# A helical minibinder against a fatty acid kinase subunit A-like domain

The target is a fatty acid kinase subunit A-like C-terminal domain-containing protein from Actinomycetota, possibly one domain of it.

Target sequence: MQAGLAALVAFNPELSAEENETAMAEAAGRVATGAVTTAARDVRLNGRSVNAGQYVGLLDDEPVTGGSEFEPVARTILERLLAEPREVVTLLTGEEEPDLSGLLAELEQANPELEIEVHEGGQPHYPLLVSAE

Starting binder, 72 residues: RPSSAREIIKFLAIYLRILRKQKRKLSSKKKRKKLFKYFKKLAKKSFSKKDYKWIVKILKKFQKEFEKLAKQ

The predicted pose of the binder on its target:
Amino acid sequence: MQAGLAALVAFNPELSAEENETAMAEAAGRVATGAVTTAARDVRLNGRSVNAGQYVGLLDDEPVTGGSEFEPVARTILERLLAEPREVVTLLTGEEEPDLSGLLAELEQANPELEIEVHEGGQPHYPLLVSAE
Amino acid sequence: RPSSAREIIKFLAIYLRILRKQKRKLSSKKKRKKLFKYFKKLAKKSFSKKDYKWIVKILKKFQKEFEKLAKQ
């Protein structure tokens, strides 16, 4: 059933519904995702302890890093997403807006041809949501 | 069933990709409205009621932002 989301149709009014579904599934396969959230409980990640209330970084919903400060966690997620060539990175900031100025400067310096879009998402519990394609 | 962050952000990223890469095919307001309605319907079927409300708000935000650029 979650296949329905992965098979989302790339809208093209000149294509049939079936053709749009195929194009959307292909597009969804190219999108990698990241997130920074806060830990609901104490957890261990890769041999390190992350306490409740600290930040957890996720790659495609898989927890991969964490720490007491937002910026190092977010940096790790962004670096991991950009380990492969990307054309566009989209960032949605959460309800409590993080300061992204340092991270954005780093991204632009390291990836001068990358298109970076930042939007105020307002989502609770996720200071940052990221897509890369 | 609860929606994953991965599925939500992929959904939004695809919407943005269509707006960004298919500007000529979406030149008319009518076509852009059709795109919005299509994604709104998919979101209703695919996500929880709480997430659906937030997703629709973001889709509207993206639509407004692209409409501003078209006026320049």
């Amino acid at each position: 059933m979650q296949a329905g989301l992965a098979a989302l149709v790339a809208f093209n009014p000149e294509l049939s519904a079936e053709e749009n579904e195929t194009a959307m599934a292909e597009a969804a396969g190219r999108v990698a995702t990241g997130a920074v959230t806060t830990a609901a409980r104490d957890v261990r990640l890769n041999g390190r302890s992350v306490n409740a209330g600290q930040y957890v970084g996720l790659l495609d919903d898989e927890p991969v890093t964490g720490g007491s400060e937002f910026e190092p966690v977010a940096r790790t997620i962004l670096e991991r997403l950009l380990a492969e060539p990307r054309e566009v990175v989209t960032l949605l900031t959460g309800e409590e807006e993080p300061d992204l100025s340092g991270l954005l400067a780093e991204l632009e310096q390291a990836n001068p041809e990358l298109e970076i879009e930042v939007h105020e998402g307002g989502q609770p519990h996720y200071p940052l949501l990221v897509s890369a394609e | 069933r609860p929606s994953s962050a991965r599925e939500i952000i992929k959904f939004l990223a695809i919407y943005l990709r269509i707006l960004r890469k298919q500007k000529r095919k979406l030149s008319s307001k009518k076509k852009r409205k059709k795109l919005f309605k299509y994604f709104k319907k998919l979101a209703k079927k695919s996500f929880s009621k709480k997430d659906y409300k937030w997703i629709v708000k973001i889709l509207k935000k993206f639509q407004k932002e692209f409409e501003k650029l078209a006026k320049q």

The site spans a target sheet, including T33, T90, L92, L129 and S131, and a helix carrying M24, A27, A28 and R30. Loops contribute F11, D60, D61 and G121, and strands add the acidic E87, E117 and E133. The binder lays helix 1 across the sheet and helix, with helix 3 near target F11 and M24 and helix 4 near target G121.

All structures and binding outcomes here are computed predictions, and none has been measured. Each mutant is built on the best design so far, and its changes are kept only if it ranks higher. Residues belong to the binder unless labelled as the target's.

## The turn after helix 1 and the binder's periphery

Q22Y replaces a loop glutamine that only grazes target F11 and N12. The change is predicted to be neutral. The tyrosine reaches target L15, but this peripheral contact seems to add little.

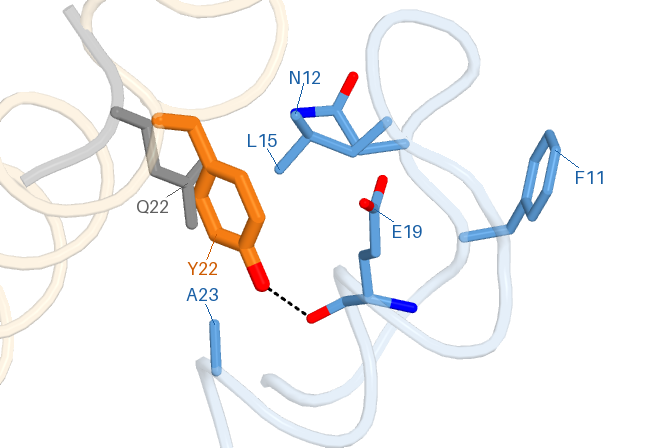
Q22Y near target F11, N12 and L15, with the old side chain gray, the new one orange and target residues blue. Each close-up shows one of several predicted models, with close polar atoms joined by dashes; only those that persist from model to model count as bonds in the text.

K25I removes a helix 2 lysine in marginal contact with target E14. Computed binding stays about level. The isoleucine finds no steady partner, which suggests that the nearby opposite charges were contributing little.

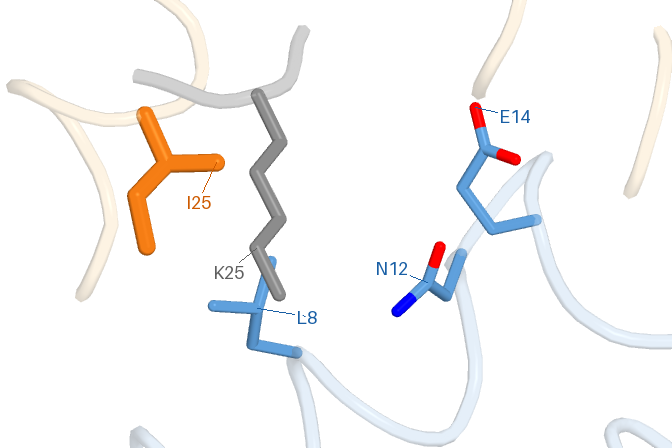
K25I with target L8, N12 and E14.

Q22N shortens the glutamine beside target F11 and N12 by one carbon. This mutant ranks higher and becomes the best design so far. N22 has no lasting target contact, but Y38 gains a hydrogen bond to the backbone of target A7. The effect may be indirect, since asparagine often suits turns.

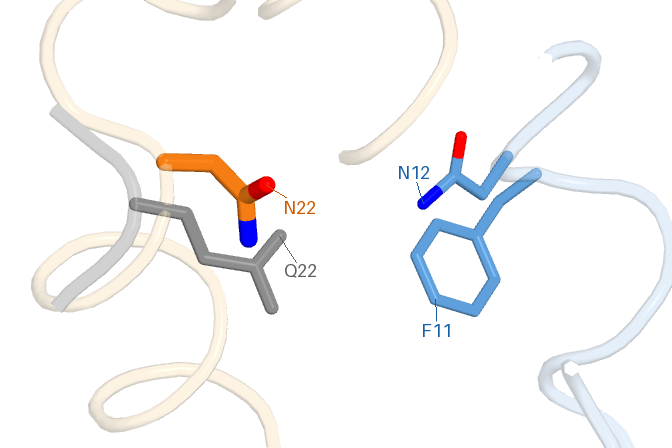
Q22N beside target F11 and N12.

Q63K adds a charge at a helix 4 position that has no steady target contact. The rank hardly moves. The lysine also stays free, and the bond from Y38 to target A7 disappears, so that bond alone is unlikely to explain the previous gain.

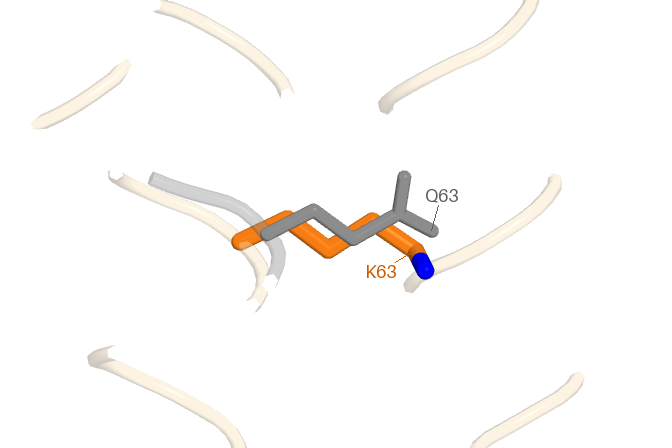
Q63K, with no target residue close enough to draw.

## Around the target's acidic strands

R17Y replaces a helix 1 arginine lying close to another positive charge, target R30. Predicted binding is weaker. The tyrosine rests against target E133, while R6 loses its salt bridge to target D60 and I18 loses contact with target F11. The ring may disturb the seating of helix 1 enough to outweigh any relief from repulsion.

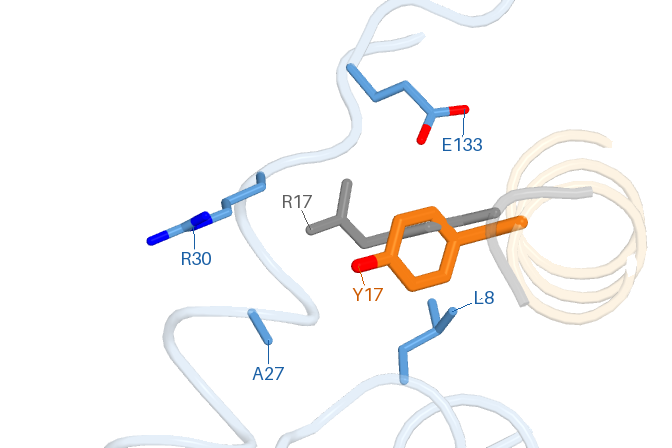
R17Y among target A27, R30 and E133.

L16K changes a leucine that skims target T90, E117 and H119. Computed binding goes up, and K16 is carried forward. The lysine lies along target T90 and forms a salt bridge with target E117, while R20 switches from that glutamate to target E87. K61 also gains a hydrogen bond to the backbone of target E120. Lysine probably suits this polar spot because it offers both a hydrocarbon stem and a charged tip.

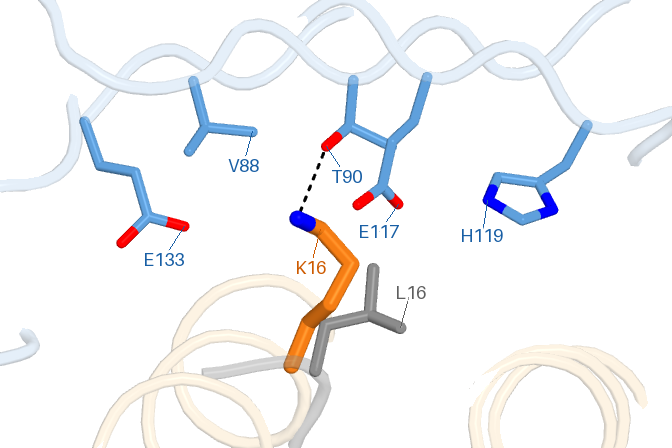
L16K with target T90, E117 and H119.

K45Y puts a ring at a helix 3 position with no regular target partner. The mutant ranks about the same. Y45 stays off the target too, and contacts gained elsewhere, such as L42 against target L8, bring no evident advantage.

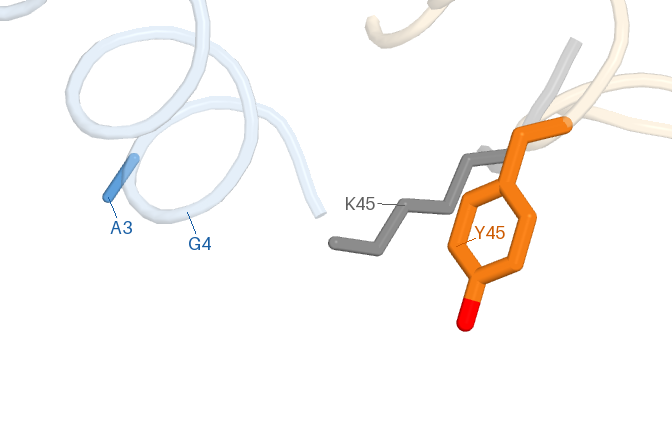
K45Y with target A3 and G4.

R17I+K21E alters neighbouring turns of helix 1. In the best design so far, R17 touches target A27 and pairs with target E133 while still near target R30, and K21 pairs with target E87. The double mutant is expected to be a stronger binder, so both changes stay. I17 keeps contact with target A27 and E133, and E21 forms a salt bridge with target R30, although R20 loses its own with target E87. Turning repulsion into attraction around target R30 is a plausible reason, but neither change is tested alone.

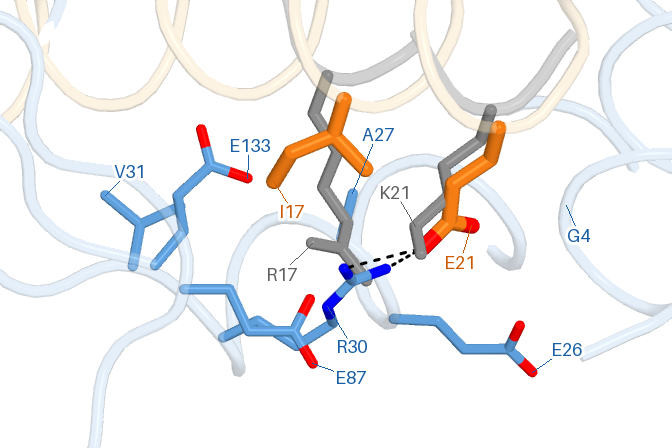
R17I+K21E with target A27, R30, E87 and E133.

## The face of the sheet and its neighbouring helix

R6K+I8L+I14V+K25E comes next. R6 lies against target D60 and D61, I14 against target M24, A27 and A28, and neither I8 nor K25 has a steady partner. Predicted binding is stronger, and all four changes are kept. K6 and V14 retain the old contacts, L8 stays off the target, E25 sits near the like-charged target E14, and Y38 loses contact with target F11. These contacts do not explain the gain.

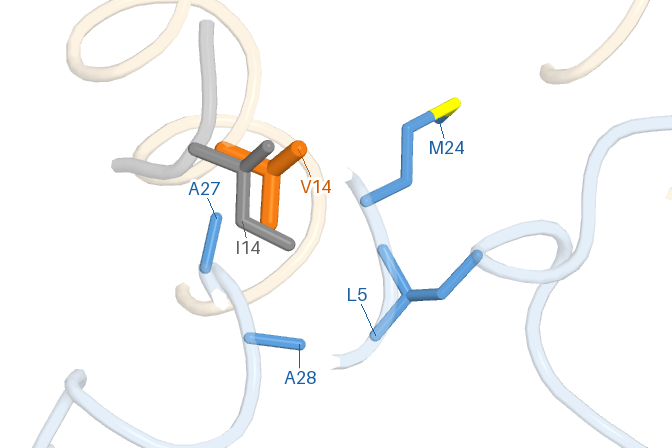
I14V against target M24, A27 and A28.

I9H+K16T+I18F+E21Y changes much of the binding face of helix 1. I9 sits on target T33, L129 and S131, I18 touches target F11, and K16 and E21 pair with target E117 and R30. The mutant ranks far lower, and the binder shifts on the target. H9 hydrogen-bonds to the backbone of target V130, F18 extends to target A23 and M24, and Y21 bonds to target E87, while T16 makes almost no contact. Losing two salt bridges and placing a polar ring on a partly hydrophobic sheet could both contribute.

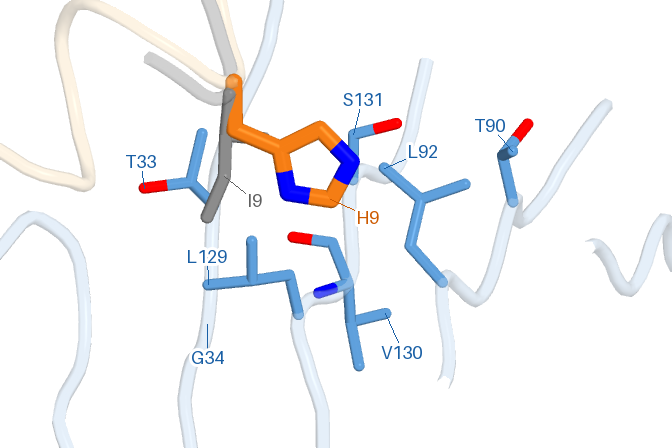
I9H over target T33, L92, L129, V130 and S131.

F62Y adds a hydroxyl to a helix 4 ring that covers target T90, L92 and H119. Predicted binding is essentially unchanged. Y62 keeps only target H119, so the other two contacts appear dispensable here.

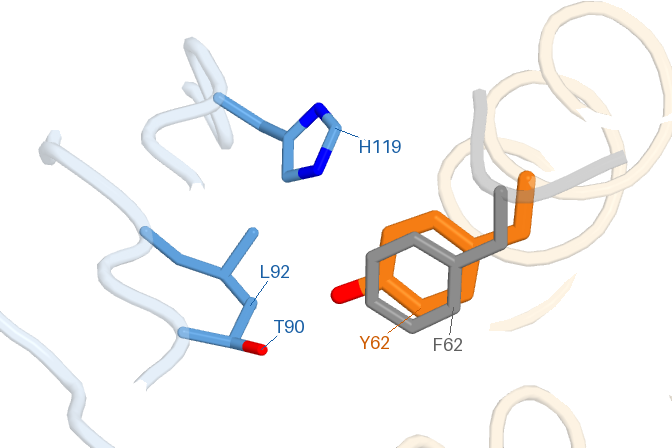
F62Y with target T90, L92 and H119.

I9L+I18Y+R20E+I58P involves two helices. Besides I9 on the sheet and I18 at target F11, it replaces R20, which touches target V88 and now pairs with target E133, and I58, which meets target L92 and G121. Computed binding goes down sharply. L9 remains on the sheet and Y18 bonds to the backbone of target L8, but E20 faces the like charge of target E133, and P58 keeps only target L92. Repulsion and a proline within helix 4 are the likeliest causes, though neither is isolated.

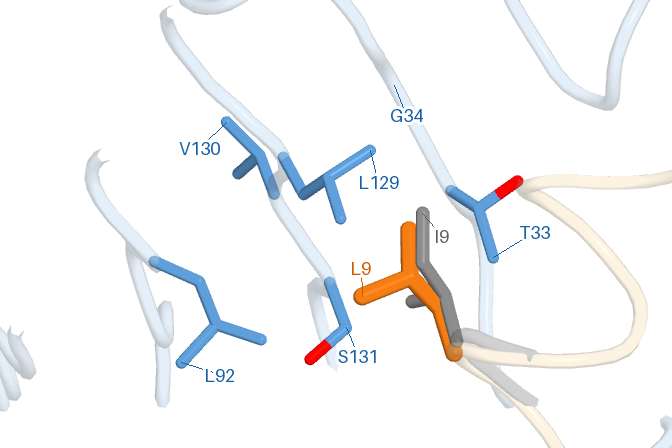
I9L over target T33, L129, V130 and S131.

K6Y+I9Y replaces the lysine at target D60 and D61 and the isoleucine on target T33, L129 and S131. The pair is predicted to be strongly deleterious. Y6 stays beside the aspartates but loses the backbone hydrogen bond to target D61. Y9 leaves target T33, reaches target L92 and bonds to the backbone of target T90. Every mutant that alters I9 fares much worse, hinting at a close fit for isoleucine, but each carries other changes too.

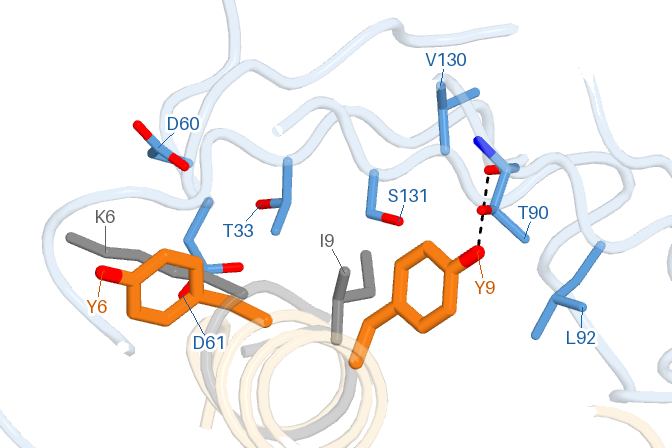
K6Y+I9Y with target T33, D60, D61, T90 and L92.

## The flanking loops and the start of helix 1

A5K+Y38L+L42H+W54M changes the flanks of the interface. A5 touches target Y126, Y38 holds target A7 and L8, and L42 brushes target G4 and M24. W54 covers target L92, Q123 and L129 and hydrogen-bonds to the backbone of target G121. This mutant is expected to be a weaker binder. K5 adds contacts with target D61 and L129, but L38 and H42 make few or none, and M54 keeps only target Q123. The loss of either aromatic side chain could account for the drop.

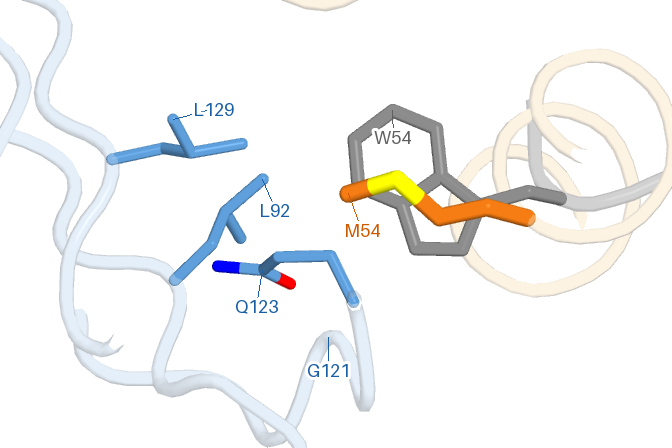
W54M with target L92, G121, Q123 and L129.

K6R restores the original arginine where lysine meets target D60 and D61. It is predicted to be neutral. R6 adds a salt bridge to target D60, perhaps too exposed to count for much. This also suggests that R6K did not drive the earlier gain from four changes.

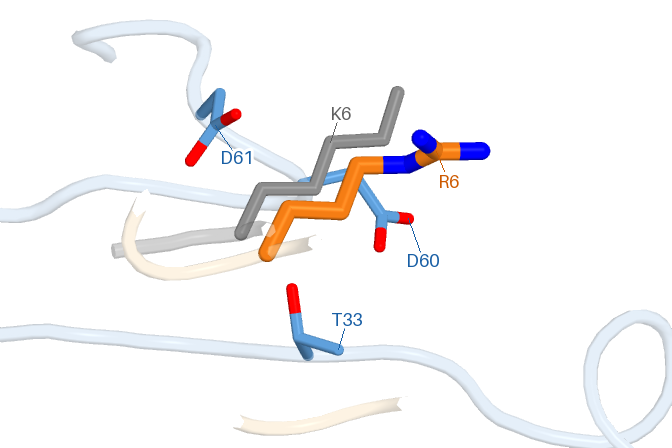
K6R beside target T33, D60 and D61.

R20K+W54L replaces the arginine at target V88 and E133 and the tryptophan spanning target L92, G121, Q123 and L129. The mutant ranks lower. K20 pairs with target E87 instead, and L54 touches target G121 and Q123 but loses the hydrogen bond and the sheet contacts. Both mutants lacking W54 decline, consistent with a need for its broad ring and NH donor, although neither tests it alone.

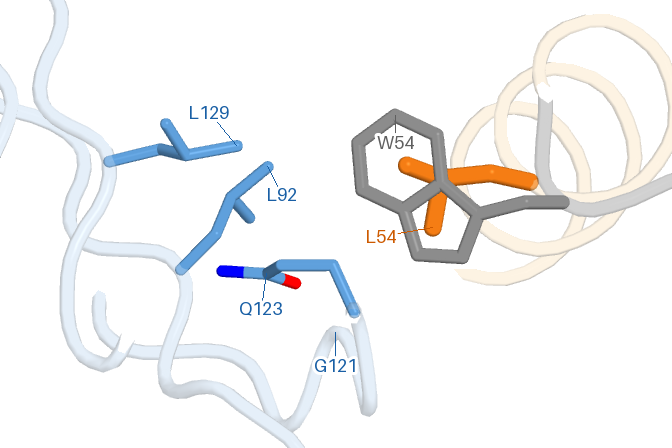
W54L with target L92, G121, Q123 and L129.

Y38W enlarges a helix 3 ring that rests on target A7 and bonds to the backbone of target L8. Computed binding holds steady. W38 moves to target A10 and F11, and L42 settles against target M24, apparently an even exchange.

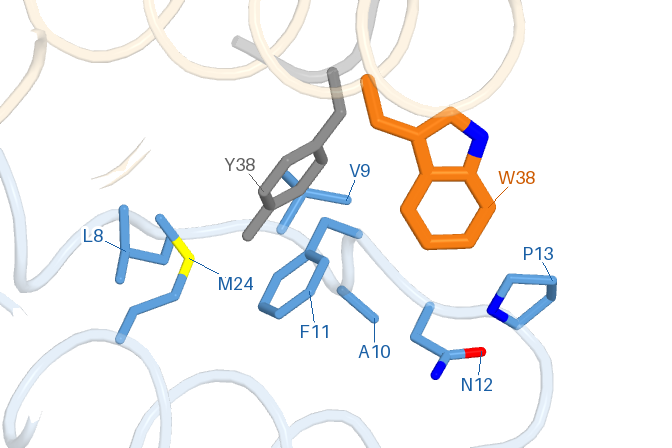
Y38W near target L8, A10, F11 and M24.

R1K changes the N-terminal residue, which has no persistent target contact. The rank is about the same. The lysine is equally detached and carries the same charge, so the target probably sees little difference.

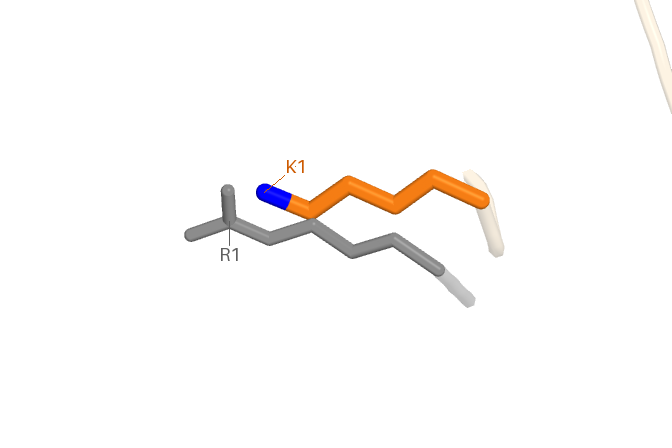
R1K, with no target residue within drawing range.

K10E+L42I reverses the charge of a lysine that bonds to the backbone of target A28 and touches target V31 and T33, and reshapes the leucine skimming target G4 and M24. Together the changes are predicted to be neutral. E10 contacts target A28 and V31 without the hydrogen bond, I42 meets target M24, and K6 gains a salt bridge to target D60. Gains and losses may cancel.

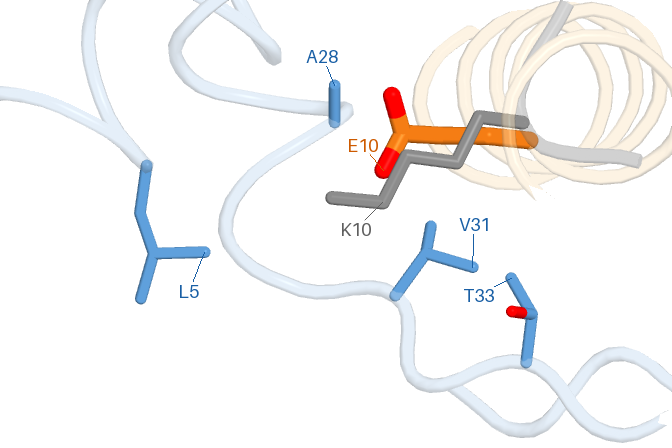
K10E with target A28, V31 and T33.

## The interface as a whole

The best design overall carries R6K+I8L+I14V+L16K+R17I+E21 in place of K21, together with Q22N+K25E. It ranks far higher than the starting binder, and its interface is predicted with confidence.

Final sequence: RPSSAKELIKFLAVYKIILRENKRELSSKKKRKKLFKYFKKLAKKSFSKKDYKWIVKILKKFQKEFEKLAKQ

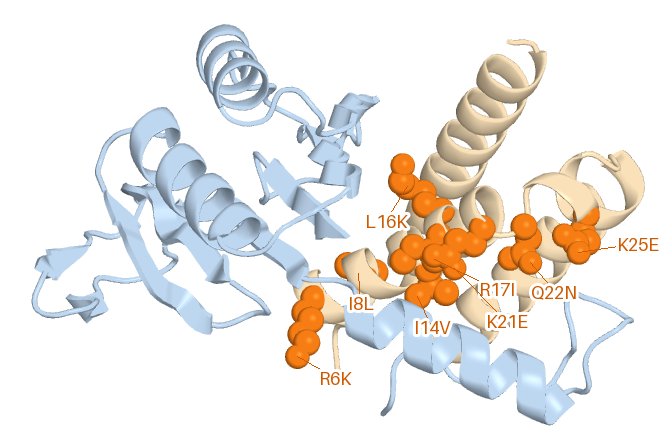
The final complex, with the target pale blue, the binder pale orange and side chains that differ from the start as orange spheres.

The predictions favor a helix 1 with compact hydrophobic side chains: I9 on the target sheet, A13, V14 and I17 along target residues M24 to V31, and I18 at target F11. Beside these they favor matched charges, with K16 at target E117, R20 at target E133 and E21 at target R30. Asparagine is preferred in the loop at position 22, despite making no steady contact.

On helix 4, the modelled interface rests on tryptophan at 54, a helix-compatible hydrophobic residue at 58 and a ring at 62, where phenylalanine and tyrosine both serve. On helix 3, L35 and F39 cover target F11 and M24, and position 38 accepts tyrosine or tryptophan. Position 6 takes lysine or arginine.

The predictions disfavor tyrosine at 17. With less certainty, because these changes come in groups, they also argue against replacing I9, shrinking W54, giving up the salt bridges at 16 and 21, placing an acid at 20 or putting proline in helix 4.